# A nanobody against a Dioscorea protease inhibitor

The starting design is a nanobody that lies against its target, the subtilisin-chymotrypsin inhibitor WSCI-like protein from Dioscorea, using its framework as well as its CDR loops.

Target sequence: MKQFSEGNSPRMSICQACGRERQCAYSERKEWPELLGVDALEAKATIERTNKWVEVILMPCYSLDASATMNCCCNRVFLFVTDLKNGKVCKVPVVG

Starting nanobody: EVQLVESGGGLVQAGGSLRLSCVASGIIPSNSELAWYRQPPGNERDWVATIARRNIVYADSVKGRFTVSRDNAKNTLYLQMNSLEPEDTATYYCWDQENGIWGQGTLVTVSS

The two are predicted to dock like this:
Amino acid sequence: MKQFSEGNSPRMSICQACGRERQCAYSERKEWPELLGVDALEAKATIERTNKWVEVILMPCYSLDASATMNCCCNRVFLFVTDLKNGKVCKVPVVG
Amino acid sequence: EVQLVESGGGLVQAGGSLRLSCVASGIIPSNSELAWYRQPPGNERDWVATIARRNIVYADSVKGRFTVSRDNAKNTLYLQMNSLEPEDTATYYCWDQENGIWGQGTLVTVSS
Repeated sequence: MKQFSEGNSPRMSICQACGRERQCAYSERKEWPELLGVDALEAKATIERTNKWVEVILMPCYSLDASATMNCCCNRVFLFVTDLKNGKVCKVPVVG
Repeated sequence: EVQLVESGGGLVQAGGSLRLSCVASGIIPSNSELAWYRQPPGNERDWVATIARRNIVYADSVKGRFTVSRDNAKNTLYLQMNSLEPEDTATYYCWDQENGIWGQGTLVTVSS
């Protein structure tokens, strides 16, 4: 795993660097199939506990097409939920 | 380039059944994440069900009435809808996570 220069935030660099091969250079888990259908807050907590690199961003399920055209970030998980407060996960969470 | 085409929508009386199909024009891996969404007239698109690997999860409003399946040999995702209610009236869309694309949709109208 290469270190970025001291002038770069690891978080900003990781966000820019899903890479040409869309690979993330850490070993922490990057996919949570078991969280499909799980309560949003429970799922967020599980993601944060099992990957310390990522920020979880809650998104409504109906916004999937908007996020599909965005860049890939190694320090981000979009968590798609049926309701931002009391919803359930409608898409397998993945780093990206 | 993969394209998705939904079919099987139409007019049906409450209590009736319909089976929707979503056919992909390209290769979809057998364990890929696929989903059904619906958009009621004048409302936001709403999640119906997701099939991912061996897991199938349904929205509470359709559990017990709708069944998702897929036929990988035909590149087709199915939605069997039973005991239809007027509230199920919507344009139904399939979603392919691998390619990040939606189908064009098929309209289901449930009359009382």

All structures and binding effects described here come from computation, not from measurement. Residues are numbered sequentially along each chain, without an antibody numbering scheme.

In the binder's CDR1, E33 rests on target K91 and V92 and hydrogen-bonds to the V92 backbone. In CDR2, T50 touches target L36 and hydrogen-bonds to the backbone of target C90, while V57 covers target L36 and G37. Framework W47 sits against target C61, T82 and C90, and framework E44 meets target Y62. Binder Y37, W95 and W102 gather around L64, in a target helix.

Each step mutates the incumbent, meaning the best design so far. Mutations always refer to the binder.

## CDR2 and the target's loops

Step 1 is T50A/R53K. Binder T50 contacts target L36 and the C90 backbone, while R53 has no lasting partner. What is the expected effect on binding?

Prediction: Binding is expected to diminish greatly, and the incumbent stays. The variant has no reliable placement on the target. Losing the threonine hydroxyl is a plausible cause, but the two mutations cannot be separated here.

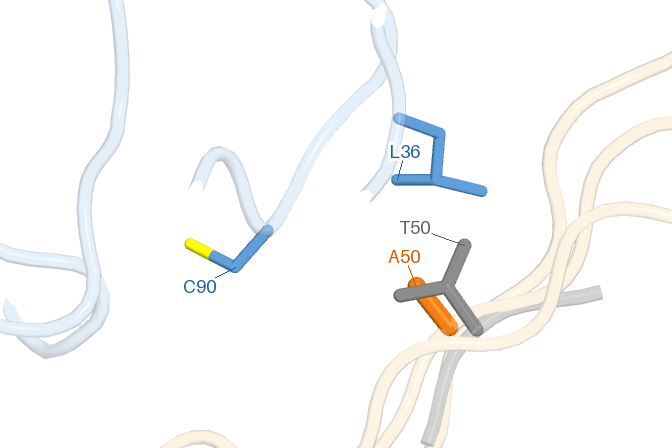
T50A is shown beside target L36 and C90, with the old side chain gray, the new one orange and target residues blue. Each close-up shows one of several predicted models, with close polar atoms joined by dashes; only those that persist from model to model count as bonds in the text.

Step 2 is V57M, at the valine covering target L36 and G37. Is it favourable or unfavourable for binding?

Prediction: Strongly unfavourable, so valine is kept. No dependable bound arrangement emerges. Target G37 has no side chain, so the binder probably comes close to the backbone here, leaving little room for a long methionine.

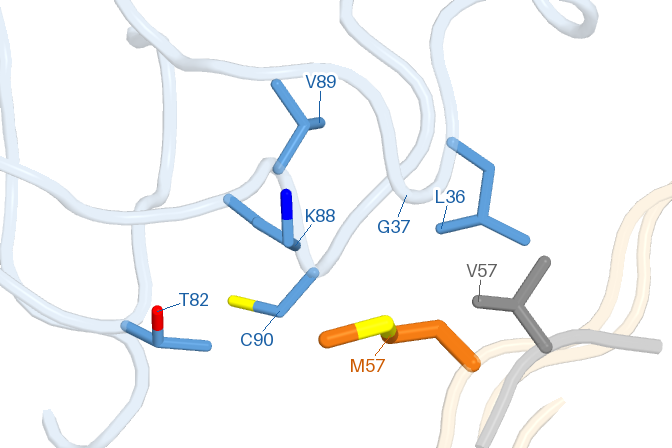
V57M is shown with target L36, G37, T82, K88, V89 and C90.

Step 3 is T50F, replacing the threonine that touches target L36 and bonds to the C90 backbone. How would you characterise its impact on the bound state?

Prediction: The modelled bound state is greatly destabilised, and the incumbent stands. The binder's position becomes uncertain. Phenylalanine cannot supply the side-chain hydrogen bond, and its ring may also crowd the site.

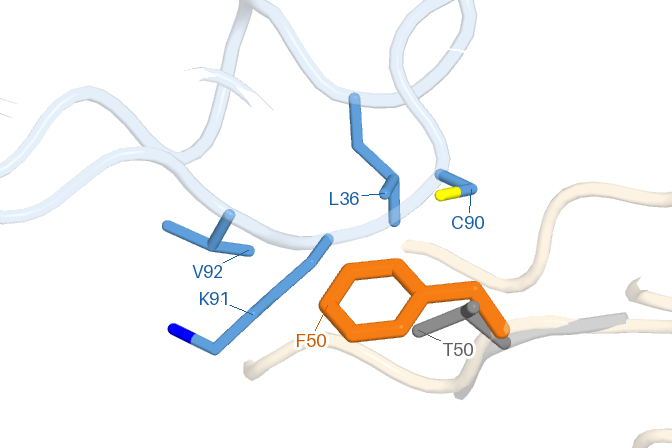
T50F is shown near target L36, C90, K91 and V92, with the variant laid onto the earlier design's pose.

## CDR3 and target K91

Step 4 is Q97A, at a glutamine that only grazes target K91. Would one anticipate this variant to bind less well than the incumbent?

Prediction: No, much better binding is anticipated, and the Q97A variant becomes the incumbent. Alanine makes no persistent contact itself, but binder R45 gains a salt bridge with target D65, and binder W95 now lies against target K91. Trimming a marginal side chain seems to let other residues settle onto the target.

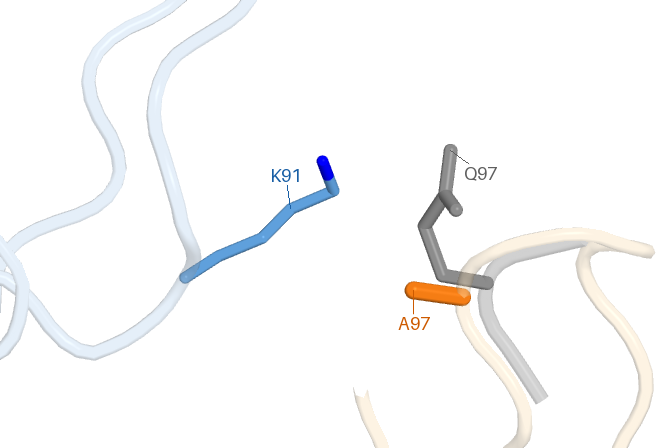
Q97A is shown beside target K91.

Step 5 is N99R/G100Q, at two CDR3 positions that do not consistently reach the target. Does the pair tend to improve or spoil binding?

Prediction: It tends to spoil computed binding and is dropped. Neither new residue engages the target. Binder N55 gains a hydrogen bond to the target L36 backbone, but target D65 loses its salt bridge with binder R45 and its hydrogen bond with binder W102. The harm looks indirect, perhaps through a change in loop shape.

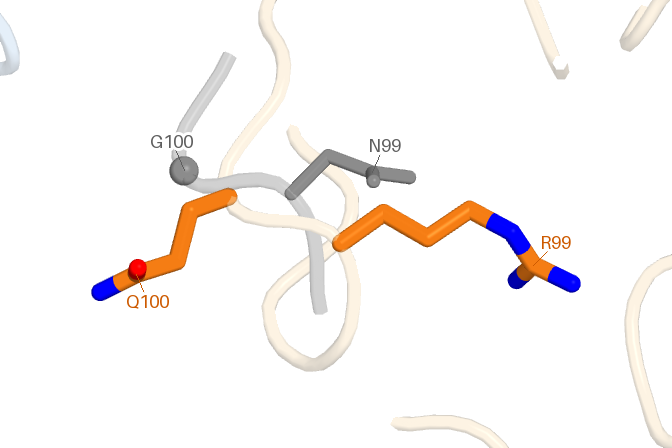
N99R/G100Q is shown, with no target residue near enough to be drawn.

Step 6 is A97F, at an alanine with no regular target contact. What effect on binding should be expected?

Prediction: Binding is expected to fall sharply, so A97 remains. The ring reaches target K91, but binder W95 loses its contact there, and the bonds from binder R45 and W102 to target D65 disappear. Alanine outperforms both glutamine and phenylalanine, which suggests that bulk here obstructs more useful contacts.

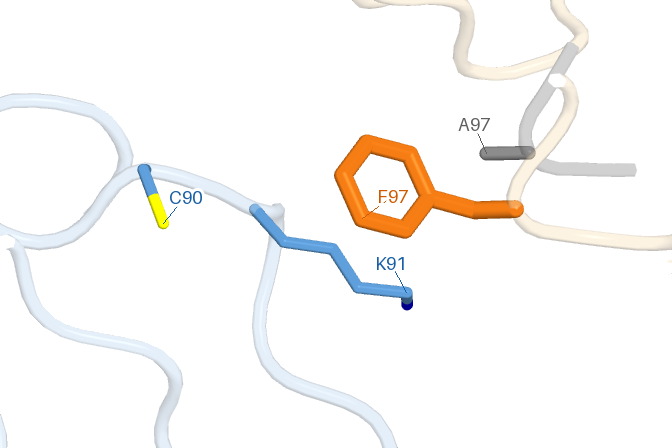
A97F is shown with target C90 and K91.

## CDR1, CDR2 and the surface around target P33

Step 7 is R53K/N55D. In the incumbent, binder R53 rests on target P33, and binder N55 brushes target P33, E34 and L36. Is the pair favourable or unfavourable?

Prediction: Unfavourable, and the incumbent is retained. The nanobody docks differently, with a backbone hydrogen bond between its K53 and target E55 and a salt bridge between its D55 and target R76. A negative charge near target E34 might disfavour the original placement, although neither mutation is tested alone.

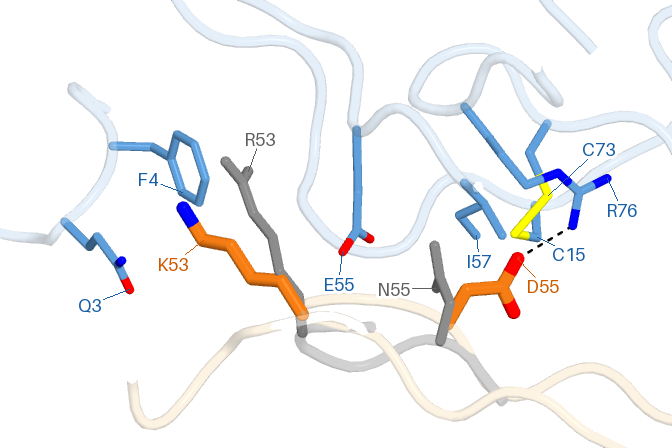
R53K/N55D is shown with target residues including E55, I57 and R76, with the old binder laid onto the new pose.

Step 8 is E33R/R53L. Binder E33 lies on target K91 and V92 and bonds to the V92 backbone, while binder R53 touches target P33. What happens to the bound state?

Prediction: It is severely destabilised in the model, and neither mutation is kept. No trustworthy pose is found. Arginine would bring a positive charge beside target K91 and could disrupt the backbone bond, but R53L may share the blame.

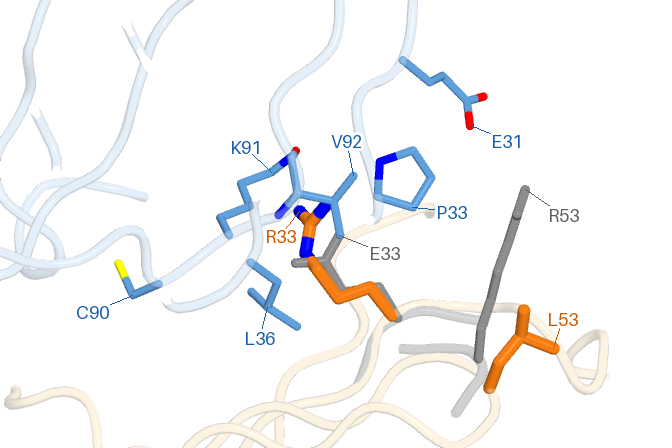
E33R/R53L is shown near target residues including P33, K91 and V92, with the variant laid onto the earlier design's pose.

Step 9 is I56T, at a CDR2 isoleucine with no stable target contact. Would one anticipate weaker binding than the incumbent's?

Prediction: No, better binding is anticipated, and I56T joins Q97A in the incumbent. Threonine also stays off the target. Binder R54 now meets target P33, while binder K63 comes near target K88, a potentially repulsive pairing. A small adjustment of CDR2 is possible, but these contacts do not clearly explain the gain.

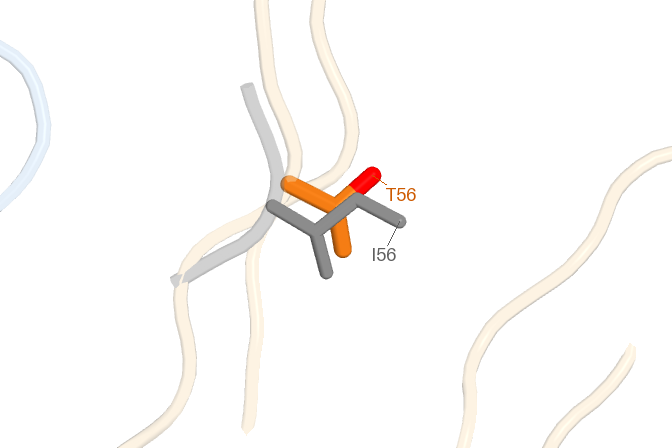
I56T is shown, with no target residue close enough to appear.

## Contacts with the target's helices

Step 10 is R54W/W95I. Binder R54 leans on target P33, and binder W95 on target L64 and K91. Does this pair tend to improve or spoil binding?

Prediction: It tends to improve modelled binding, and both mutations enter the incumbent. W54 has no settled contact, and I95 only skims target L64. Binder W102 loses its contact with target L64 and its hydrogen bond to target D65. Binder K63 is no longer close to target K88, which may relieve repulsion. The contacts otherwise leave the gain unexplained, and neither mutation can be credited alone.

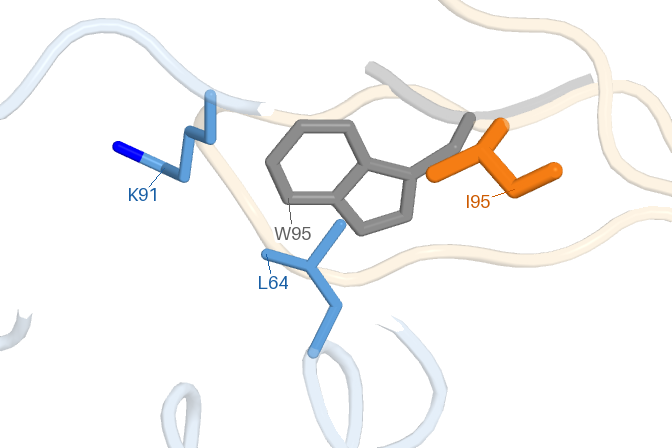
W95I is shown with target L64 and K91.

## The target's loops and the edge of CDR3

Step 11 is E33Q, at the glutamate that contacts target K91 and V92 and bonds to the V92 backbone. What is the expected effect on binding?

Prediction: Little or no effect is expected, and the incumbent keeps E33. The nanobody nevertheless sits differently, with Q33 against target I57 and L58 and hydrogen-bonded to the L58 backbone. The similar outcome therefore does not show that glutamine can do glutamate's job at the original site.

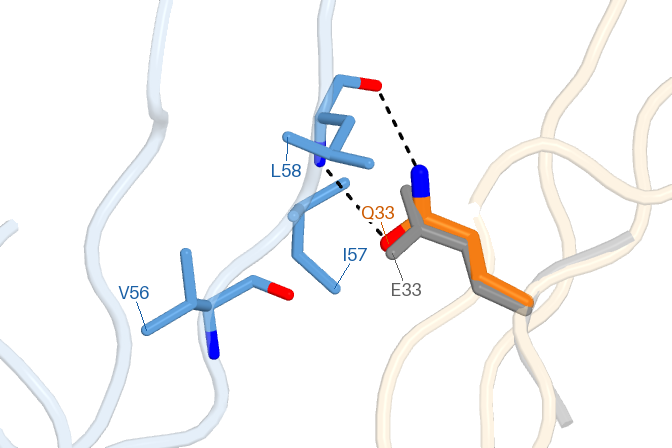
E33Q is shown with target V56, I57 and L58, with the old binder laid onto the new pose.

Step 12 is V57F, at the valine lying over target L36 and G37. Is it favourable or unfavourable for binding?

Prediction: Highly unfavourable, and the incumbent is unchanged. The binder adopts another pose, in which F57 has no sustained target contact. Together with V57M, this suggests a space too tight for large side chains, even hydrophobic ones.

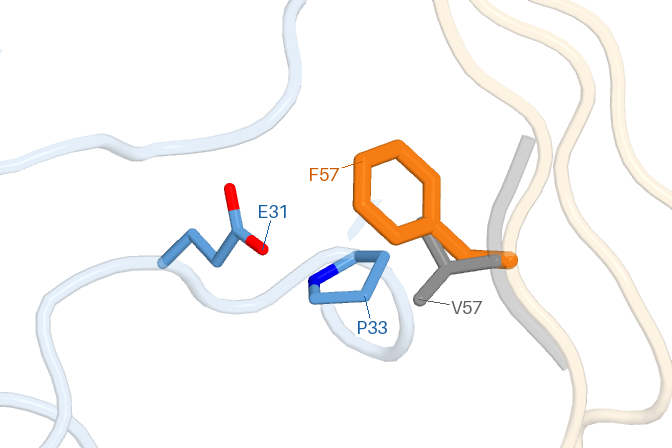
V57F is shown with target E31 and P33, with the old binder laid onto the new pose.

Step 13 is T50V/G100Y. Binder T50 touches target L36 and bonds to the C90 backbone, while binder G100 now lightly brushes target L64, D65 and A68. How is the bound state affected?

Prediction: The computed bound state is greatly destabilised, and the pair is discarded. V50 still touches target L36 but lacks the hydrogen bond, and Y100 lies against target L64, A68 and K91. Valine has nearly the shape of threonine, so the missing hydroxyl is a likely cause, though the tyrosine may contribute.

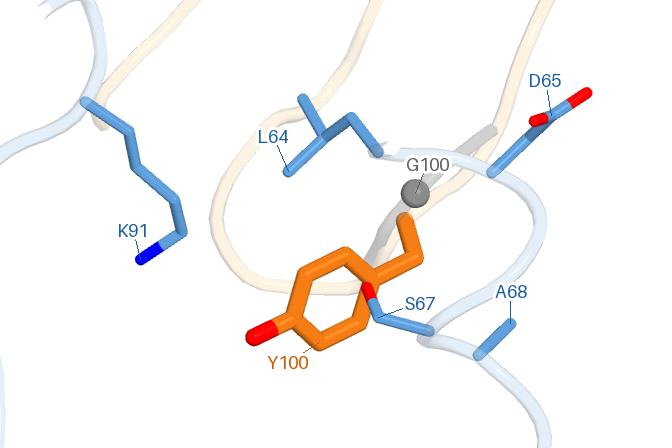
G100Y is shown with target L64, D65, S67, A68 and K91.

Step 14 is G100D alone, at the glycine just within reach of target L64, D65 and A68. Would one anticipate this variant to bind less well than the incumbent?

Prediction: Yes, weaker binding is anticipated, so glycine stays. D100 presses against target D65 and A68, while binder E44 and W54 gain contacts with target Y62 and P33, respectively. Repulsion between the aspartates may outweigh these additions. Every variant replacing G100 fares worse, so the loop may also need glycine's small size or flexibility.

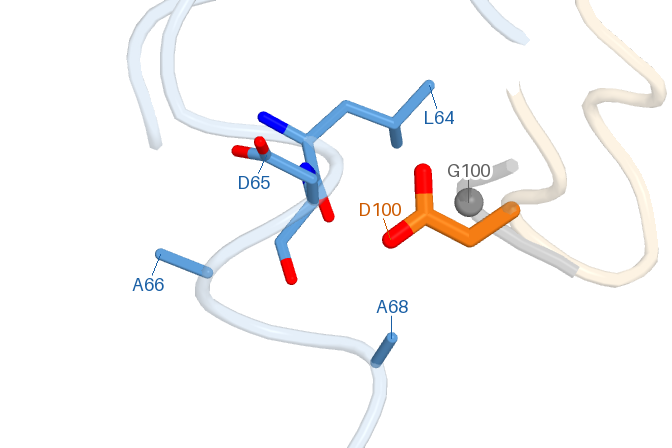
G100D is shown with target L64, D65, A66 and A68.

## CDR2 against target L36

Step 15 is V57A, shortening the side chain that covers target L36 and G37. Does it tend to improve or spoil binding?

Prediction: It seems to do neither, and the incumbent keeps valine. A57 holds on to target L36 but not G37, and binder N55 gains a hydrogen bond to the target P33 backbone, which may compensate. The position appears to tolerate shrinking much better than growth.

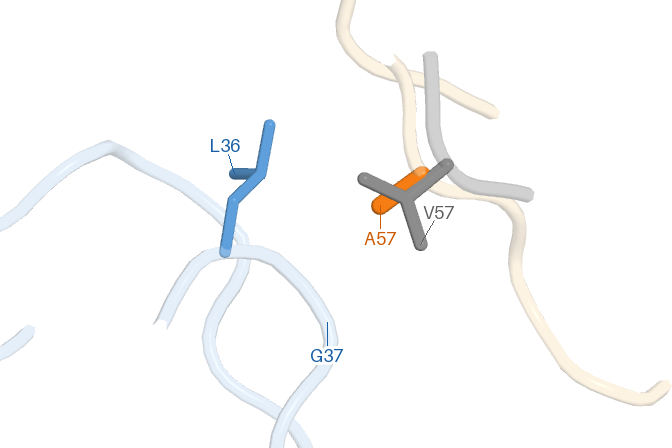
V57A is shown with target L36 and G37.

Step 16 is T50I, at the threonine that meets target L36 and bonds to the C90 backbone. How would you describe its impact on the bound state?

Prediction: The modelled bound state is strongly destabilised, and T50 remains. The variant cannot be placed with confidence. Isoleucine preserves threonine's branching but, like alanine, phenylalanine and valine, has no hydroxyl, which again points to the hydrogen bond.

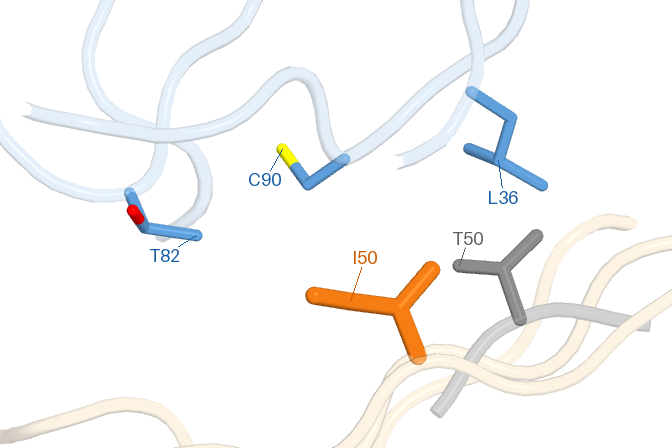
T50I is shown with target L36, T82 and C90.

## What this target wants from a binder

The best design overall is R54W/I56T/W95I/Q97A. It is predicted to bind far better than the starting nanobody, with a confidently modelled interface.

Final nanobody: EVQLVESGGGLVQAGGSLRLSCVASGIIPSNSELAWYRQPPGNERDWVATIARWNTVYADSVKGRFTVSRDNAKNTLYLQMNSLEPEDTATYYCIDAENGIWGQGTLVTVSS

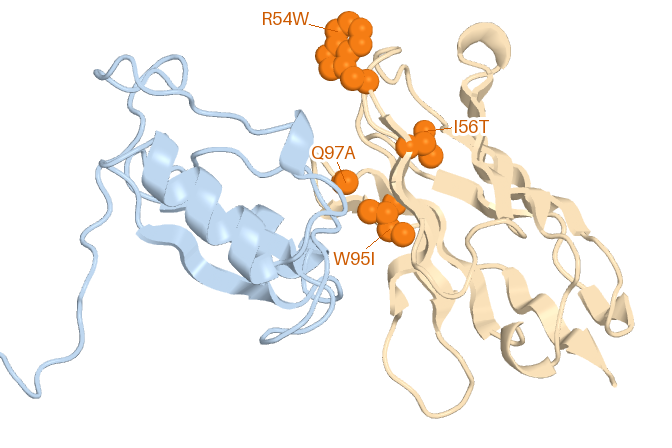
The whole final complex is shown with the target pale blue, the binder pale orange and the side chains that differ from the start as orange spheres.

The predictions favour a binder that hydrogen-bonds to the backbone of the target's loops and packs closely around those bonds. In the final design, binder E33 bonds to target V92 and lies along K91, binder T50 bonds to target C90 and touches L36, and binder Y37 both bonds to and rests on target C61. Binder W47 covers target C61, T82 and C90, binder V57 covers target L36 and G37, and binder W102 meets target D65. The aromatics Y37, W47 and W102 are never mutated, so their importance is inferred from contacts alone.

On the binder, the predictions favour threonine with its hydroxyl at 50 and a small hydrophobic residue, valine or alanine, at 57. Glutamate at 33 appears to maintain this pose. Alanine at 97 and glycine at 100 suit CDR3. Threonine at 56 and the W54/I95 pair also help, for reasons the contacts leave unclear.

The changes to avoid are bulk at 57 or 97, loss of the hydroxyl at 50, and probably like charges beside target D65 or K91. A new contact is not enough to justify a mutation: the predicted gains here come from residues that end up touching the target lightly or not at all.